The target is an ACB domain-containing protein: MPSDAFEAAATKAKTLKDATNDQLLELYALYKQATIGDCNTSRPGMFDPKGGYKWDSWNKKKGISQAEAEKQYIAYVDSLFA

The starting binder is a nanobody, numbered sequentially along its chain: EVQLVESGGGVVQPGGSLRLSCAASGFTGSPLGMYWYRQAAGIERELIASITDDGITKYVDSVKGRFTISRDNSENTMYLQMNSLRAEDTGLYYCASIRLKIREEIVIEMYWGQGTLVTVSS

Modelled complex:
């Protein structure tokens, strides 16, 4: 279950203004790894251009525990506001 | 605001070549994926080529070997080099691109240009 610190970081992340695509993909990937764990869906087909980016970013986190992904998410959010 | 502007369309003979350009503006940083779609009369718009921000390309079989997609991230511009053009390549060519946005969750937004006409005369 996500911690209060994780939920606070997620709320804080929603206030980002000028995040790059890479920063948003990293936030997405860590959030999914923290809340679900290893990517457990099939990769979208080549003619679904939107879905592949999110899936690929999440799948790259495979093997990181949910607790570790939570820590990384919190730290990453904080780094975007430093 | 995000804008995509295509150029380079025109009239060309079968076997000829054209180079299309798509200039993107209004993105924070570079666009994520960029795409060329084609719409012939009476047919739905179809994806024909894609390129990721790190240069991974994909093509549909009907253009593979004849068309080359490329991009210049420093200029936020994408290109489509079209060689060995055929009558069936006639149509409106649309540039499309995506970016990510954070709302309640991270969502993907897709943006379109107005299209540039390619006519391959028979």
């Amino acid at each position: 279950m996500p911690s209060d610190a994780f939920e606070a970081a997620a709320t804080k992340a929603k206030t980002l203004k000028d995040a790059t695509n890479d920063q948003l993909l990293e936030l997405y990937a860590l959030y999914k790894q923290a809340t679900i764990g290893d990517c457990n869906t099939s990769r979208p087909g080549m003619f679904d251009p939107k879905g592949g980016y999110k899936w690929d970013s999440w799948n790259k986190k495979k093997g990181i525990s949910q607790a570790e992904a939570e820590k990384q998410y919190i730290a990453y959010v904080d780094s975007l506001f430093a | 605001e995000v804008q995509l502007v295509e150029s380079g369309g025109g009239v060309v003979q079968p076997g000829g070549s054209l180079r299309l350009s798509c200039a993107a503006s209004g993105f924070t940083g570079s666009p994520l994926g960029m795409y060329w779609y084609r719409q012939a009369a009476g047919i739905e718009r179809e994806l024909i080529a894609s390129i990721t921000d790190d240069g991974i390309t994909k093509y549909v079989d009907s253009v593979k070997g004849r068309f080359t997609i490329s991009r210049d991230n420093s200029e936020n511009t994408m290109y489509l080099q079209m060689n060995s053009l055929r009558a069936e390549d006639t149509g409106l060519y649309y540039c499309a691109s995506i970016r990510l946005k954070i709302r309640e969750e991270i969502v993907i937004e897709m943006y379109w240009g107005q299209g540039t006409l390619v006519t391959v005369s028979s």

Every structure and every effect on binding described here comes from computation, not experiment.

## Design 1: I51R, I102F, I106L

In the starting binder, our baseline, I51 makes no lasting contact. In CDR3, I102 rests against target A13, K14 and L24, while I106 meets target L24, L27 and Y28 and hydrogen-bonds through its backbone to K54. Is predicted binding increased, decreased or unchanged by I51R, I102F and I106L?

Decreased. No reliable pose emerges, so contacts cannot explain why.

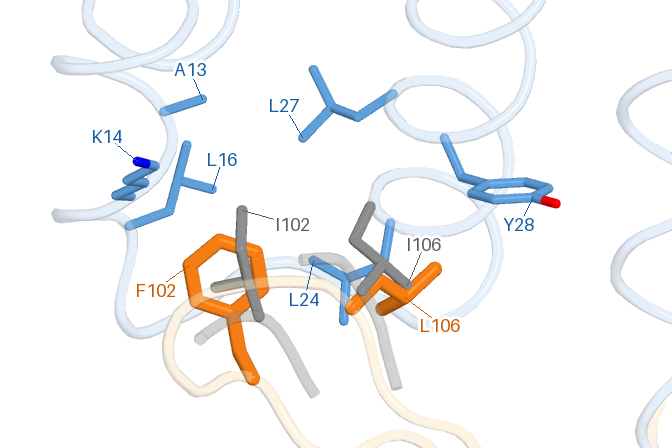
I106L and I102F, old side chains gray and new ones orange, with target A13, K14, L24, L27 and Y28 in blue. Here and below, any dashes link polar atoms that lie close in one sampled model; the discussion ignores those that don't recur across predictions.

## Design 2: S30R, T52S

The backbone of S30 in CDR1 hydrogen-bonds to target N21, and T52 in CDR2 grazes target Y53. Do S30R and T52S enhance predicted affinity?

No, it is comparable. R30 loses the bond and binder I98 leaves target K50, while S52 still grazes target Y53. Perhaps in compensation, binder T28 reaches target T20 and binder D53 hydrogen-bonds to target Y53.

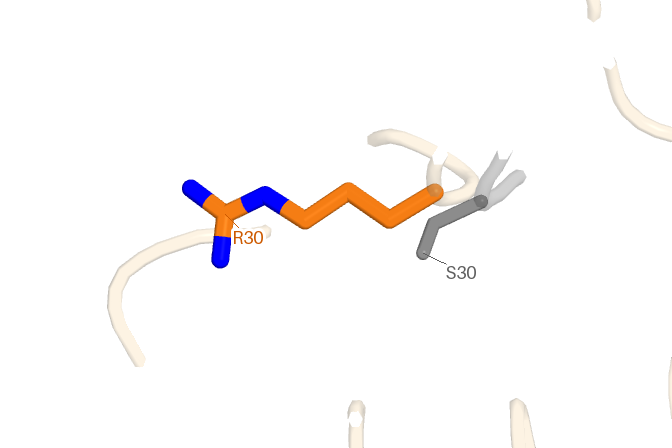
S30R, with no target residue near enough to draw.

## Design 3: S30R, G33A

Along CDR1 from S30 and its bond to target N21, G33 brushes target Y53. With S30R and G33A, is the binder expected to hold more tightly?

No, about as tightly. A33 leans on target Y53 and hydrogen-bonds to it through the backbone, and binder T28 and D53 gain the same contacts as in design 2. R30 again loses its bond, which may cancel any benefit.

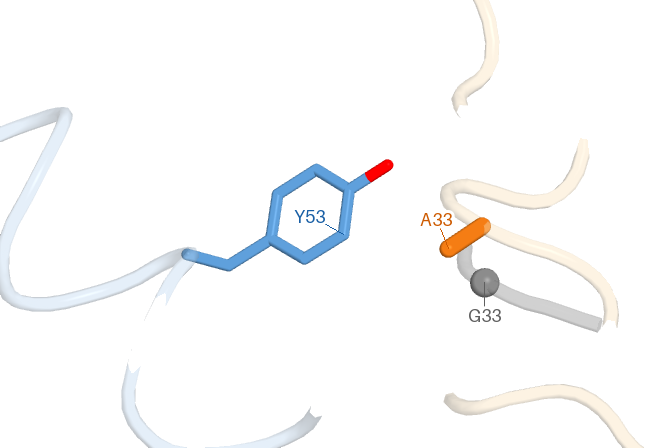
G33A beside target Y53.

## Design 4: T52S, E105D

Binder T52 only skims target Y53, and E105 in CDR3 has no steady partner. Tighter or looser predicted binding after T52S and E105D?

Neither, really. Both new residues behave like the old, as seems reasonable for mild swaps with little contact. Binder L32 gains a backbone hydrogen bond to target Y53, while binder I98 loses target K50.

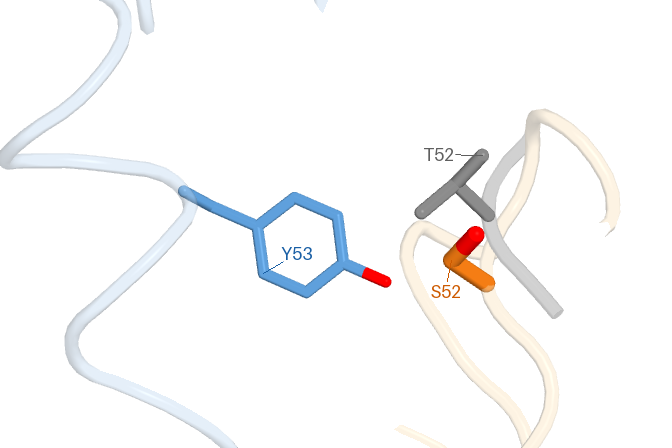
T52S beside target Y53.

## Design 5: I51L, I108S, M110Y

In CDR3, I108 lies against target K50 and K54, and M110 against target K50; binder I51 has no regular contact. True or false: would I51L, I108S and M110Y favor modelled binding?

False; it is essentially unaffected. L51 stays uninvolved, S108 hydrogen-bonds to the backbone of target K50, and Y110 covers target P49 and K50. Binder Y35 also bonds to target Y53. These gains may offset the lost isoleucine packing.

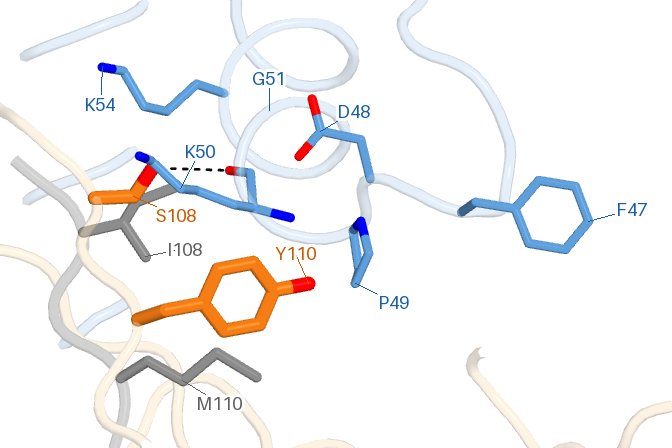
I108S and M110Y near target P49, K50 and K54.

## Design 6: L100A, I106V

L100 in CDR3 presses on target N21, L24 and L25, and binder I106 on target L24, L27 and Y28. Their backbones hydrogen-bond to target N21 and K54, respectively. Would L100A and I106V leave the nanobody binding any differently?

Yes, far more strongly by prediction, and this becomes the baseline. Both backbone bonds survive, A100 touches target L24, and V106 touches target L24 and Y28. Binder D53 gains hydrogen bonds to target Y53. Smaller hydrophobic side chains may let the binder settle better against the helices, though neither swap can claim the credit alone.

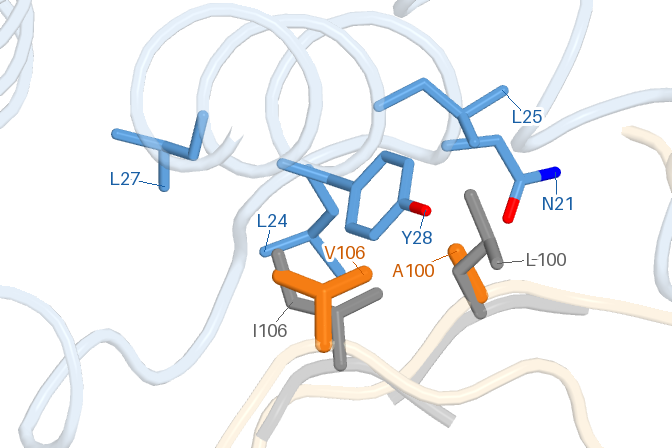
L100A and I106V against target N21, L24, L25, L27 and Y28.

## Design 7: A100P, V106I

Binder A100 now touches target L24 and bonds to N21, while binder V106 meets target L24, Y28 and K54. Do A100P and V106I leave computed binding increased, decreased or unchanged?

Decreased. I106 keeps the valine's contacts, but P100 sits against target N21 and L24 without the hydrogen bond. Proline has no backbone NH to donate, a plausible cause, although the larger isoleucine may contribute.

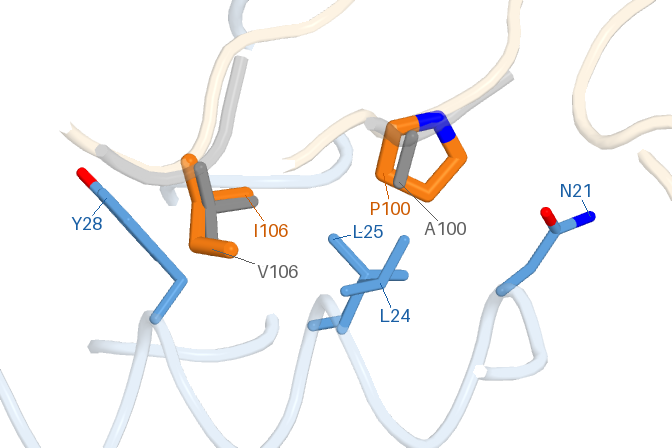
A100P and V106I with target N21, L24, L25 and Y28.

## Design 8: S30L, A100H

Binder S30 and A100 both hold target N21 through backbone hydrogen bonds, and the alanine also meets target L24. Does the S30L, A100H variant show enhanced predicted affinity?

No, greatly diminished, and its placement is uncertain. Histidine may be too bulky for a spot where alanine fits, but we cannot separate its effect from that of S30L.

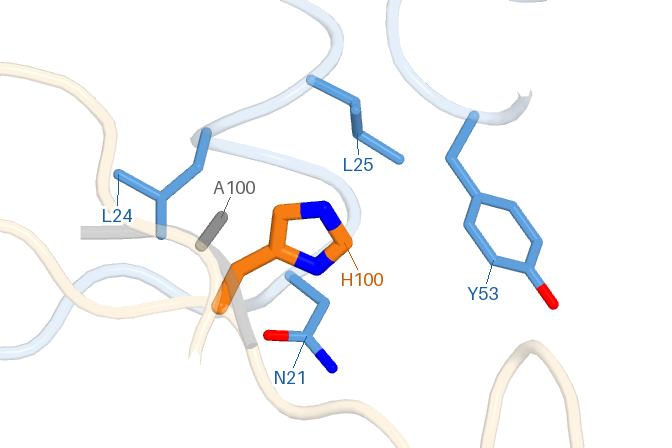
A100H among target N21, L24, L25 and Y53.

## Design 9: G29I, V106I

G29 in CDR1 has no stable contact, whereas binder V106 rests on target L24 and Y28. With G29I and V106I, does the modelled binder hold more tightly?

No, far less tightly, with no dependable pose. V106I also appears in the milder loss of design 7, which casts suspicion on G29I: the loop may need glycine's flexibility.

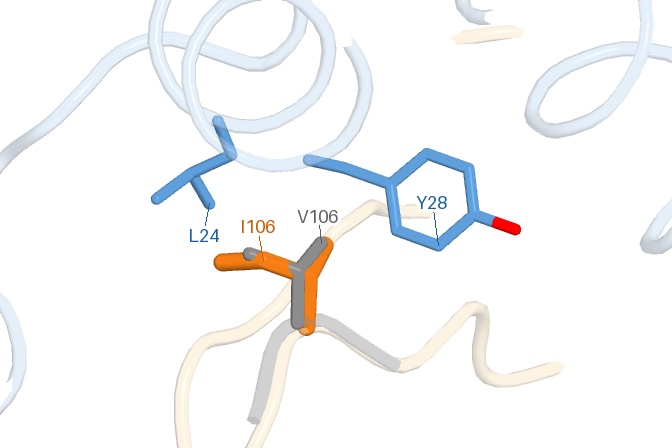
V106I beside target L24 and Y28.

## Design 10: T52F, E104H

In this baseline, binder T52 lies against target Y53, and E104 in CDR3 forms a salt bridge with target K14. Tighter or looser after T52F and E104H?

Much looser, the prediction says. H104 only grazes target K14. F52 still meets target Y53, but binder D53 loses its hydrogen bonds to that tyrosine, even as binder L32 gains one. The added ring may disturb the fit there.

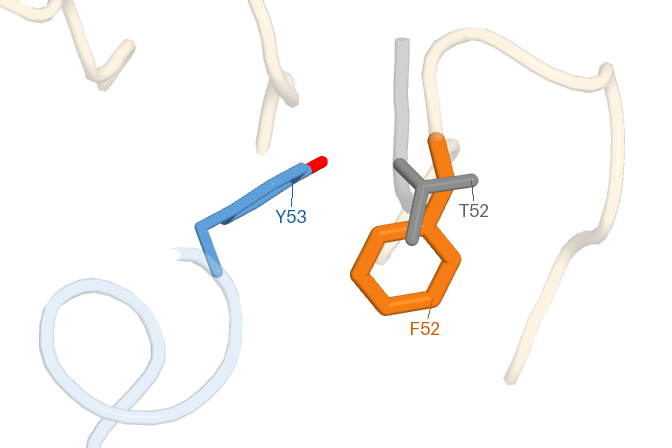
T52F next to target Y53.

## Design 11: Y35R, T52V

Y35 in CDR1 sits against target P49, and binder T52 against target Y53. True or false: are Y35R and T52V expected to favor binding?

False; they strongly disfavor it in the model. R35 keeps target P49 and bonds to the backbone of target M46, but V52 hardly reaches target Y53, and binder G33 and D53 lose their hydrogen bonds to it. Those losses probably outweigh the new bond.

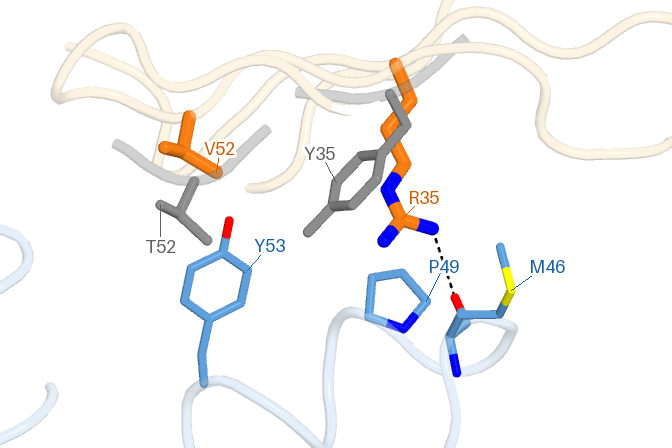
Y35R and T52V with target M46, P49 and Y53.

## Design 12: K101V, E104Q, M110Q

Within CDR3, K101 skims target L24, E104 makes its salt bridge to target K14, and M110 lies on target K50. Would K101V, E104Q and M110Q make predicted binding any different?

Yes, stronger, and all three swaps join the baseline. V101 still skims target L24, Q104 only brushes target K14, and Q110 lightly touches target P49 and K50. These thinner contacts do not explain the gain, but the salt bridge appears dispensable.

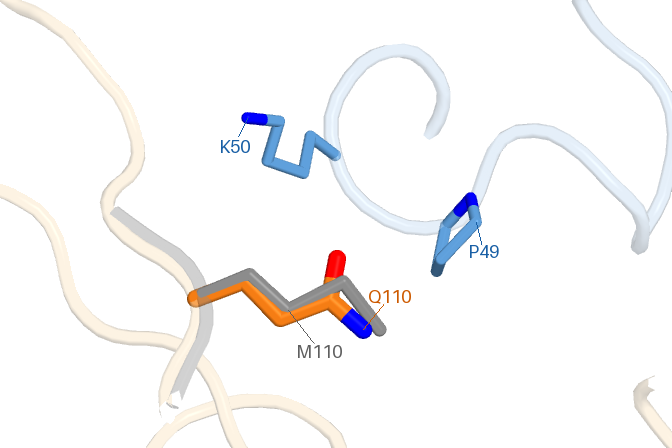
M110Q near target P49 and K50.

## Design 13: L32R, Q104S

L32 in CDR1 nestles among target N21, L25 and Y53, while binder Q104 just reaches target K14. Is expected binding increased, decreased or unchanged by L32R and Q104S?

Sharply decreased, with no trustworthy pose. Since the glutamine touches so little, the likelier cause is arginine's long, charged side chain entering a largely hydrophobic patch.

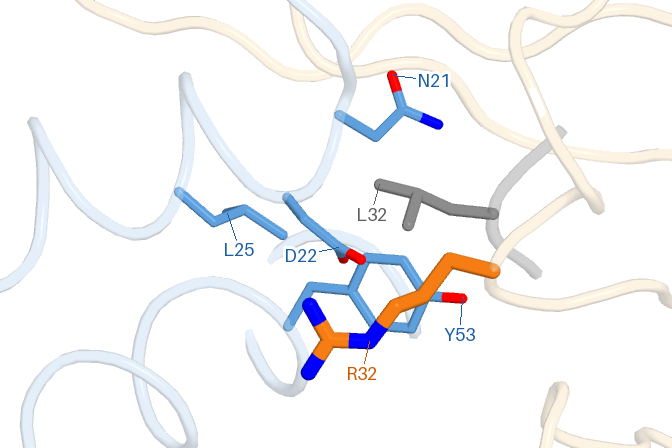
L32R among target N21, D22, L25 and Y53.

## Design 14: L32Q, V106A, V107G

Binder L32 contacts target N21, L25 and Y53. In CDR3, V106 covers target L24 and Y28, and V107 grazes target K54. Do L32Q, V106A and V107G enhance computed affinity?

No, it is greatly diminished, and the binder cannot be placed reliably. Stripping hydrophobic surface from both loops may be responsible, and glycine could also loosen CDR3.

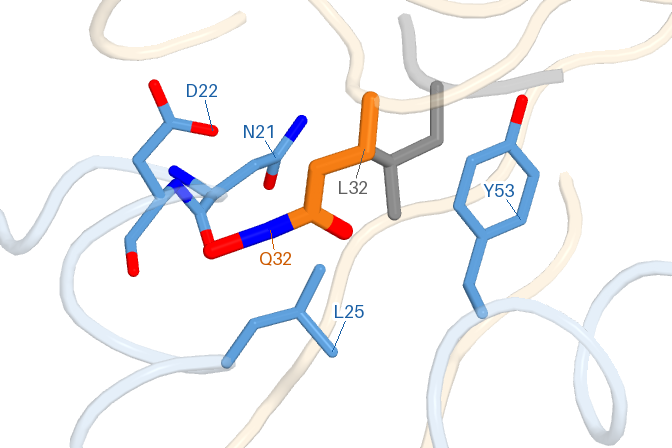
L32Q with target N21, D22, L25 and Y53.

## Design 15: L32Y, Y35M

In CDR1, L32 fits against target N21, L25 and Y53, and Y35 against target P49. Is the L32Y, Y35M variant predicted to bind more tightly than the baseline?

No, far less tightly. Y32 keeps the leucine's partners, but M35 has no steady contact, and binder G33 and D53 lose their hydrogen bonds to target Y53. The larger ring may displace its neighbors while methionine gives up useful packing.

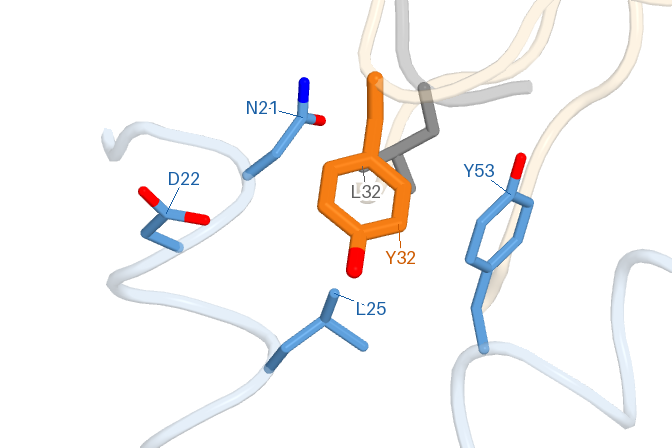
L32Y against target N21, D22, L25 and Y53.

## Design 16: L32N, T52F

Binder L32 touches target N21, L25 and Y53, while binder T52 only brushes that tyrosine in this baseline. Tighter or looser modelled binding after L32N and T52F?

Much looser, with no credible pose to inspect. Asparagine is probably too short and polar to replace leucine, and T52F also features in the large loss of design 10, so either could contribute.

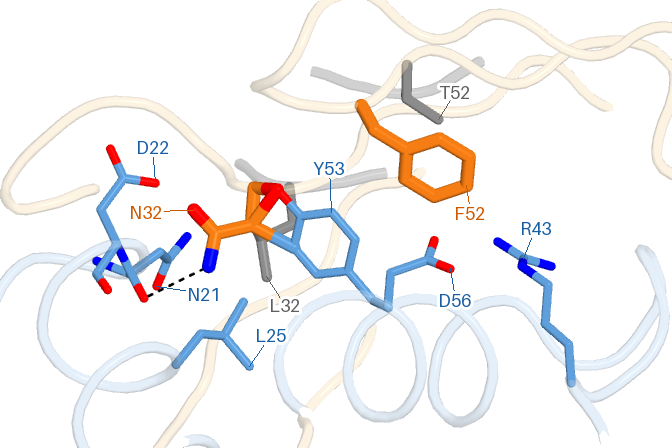
L32N and T52F near target N21, L25, R43, Y53 and D56.

## Design 17: L32Q, T52I, R99K

Besides binder L32 on target N21, L25 and Y53, consider two faint contacts: binder T52 with target Y53, and R99 in CDR3 with target N21. True or false: would L32Q, T52I and R99K favor predicted binding?

False; they heavily disfavor it, and the pose is unresolved. Every design replacing binder L32 fares badly, which suggests the leucine matters, although it is never swapped alone.

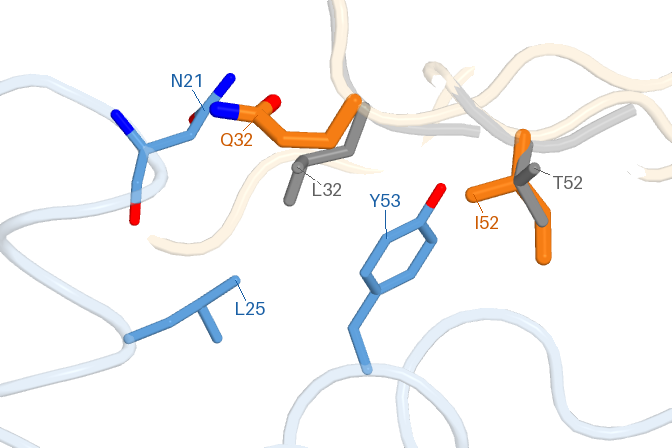
L32Q and T52I laid onto the earlier design's pose, with target N21, L25 and Y53.

## Design 18: K58V, R99N, I108L

K58 in CDR2 rests on target M46, close to the like charge of target R43. Binder R99 skims target N21, and binder I108 lies along target K50 and K54. Would K58V, R99N and I108L make binding any different?

Yes, it is predicted to be weaker. N99 hydrogen-bonds to target N21, L108 keeps both lysines, and binder T28 gains packing. However, V58 scarcely reaches target M46, binder L47 loses that methionine, and target Y53 loses its packing with binder I98 and its backbone bond from binder D53. These losses seem to dominate.

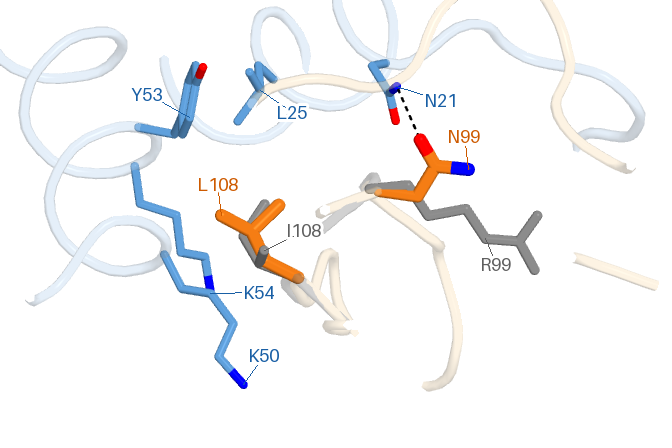
I108L and R99N with target N21, L25, K50, Y53 and K54.

## Design 19: G29I, V106I

Binder G29 still has no steady partner, and binder V106 still meets target L24, Y28 and K54. On the present baseline, do G29I and V106I leave predicted binding increased, decreased or unchanged?

Greatly decreased, again without a reliable pose. As in design 9, a stiffer CDR1, extra bulk in CDR3, or both may be responsible.

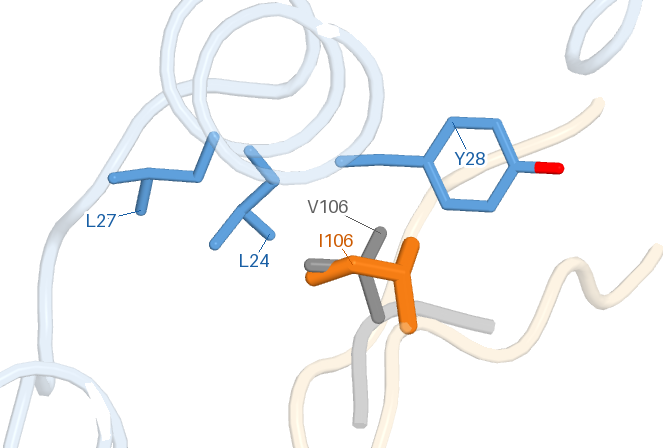
V106I beside target L24, L27 and Y28.

## What this target wants

The best overall is design 12, carrying L100A, K101V, E104Q, I106V and M110Q. It is predicted to bind far better than the start, with moderate confidence in its modelled interface.

Its sequence is: EVQLVESGGGVVQPGGSLRLSCAASGFTGSPLGMYWYRQAAGIERELIASITDDGITKYVDSVKGRFTISRDNSENTMYLQMNSLRAEDTGLYYCASIRAVIRQEVVIEQYWGQGTLVTVSS

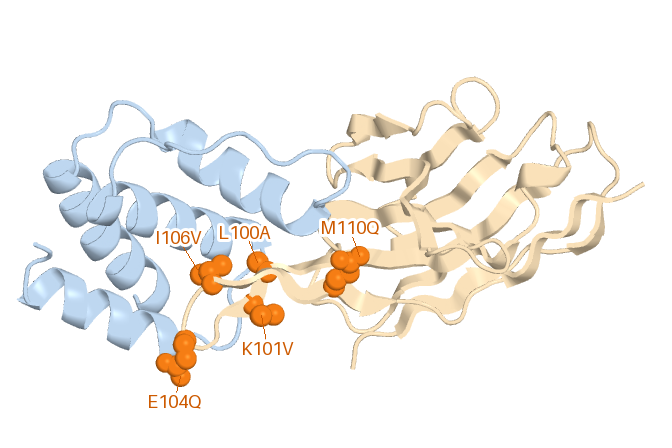
The whole final complex, target pale blue and binder pale orange, with side chains that differ from the start as orange spheres.

The predictions favor compact hydrophobic side chains in CDR3 around target L24. Binder A100 and V106 work well as a pair, their backbones bonding to target N21 and K54, while binder I102 covers target A13, K14 and L24. Binder I98 and I108 supply nonpolar packing around target K50, though serine at 108 is tolerated alongside other swaps. Uncharged residues suit binder positions 101, 104 and 110 as a group.

Around target Y53, the predictions favor leucine at binder position 32, a small hydroxyl-bearing residue at 52, and intact hydrogen bonds from binder G33 and D53. They also favor keeping the ring of binder Y35 on target P49, with binder L47, K58 and V60 covering the target's M46 and F47 loop.

Judging from combined swaps, the predictions argue against replacing binder G29, L32 or Y35, putting proline or histidine at 100, or placing hydrophobic bulk at 52.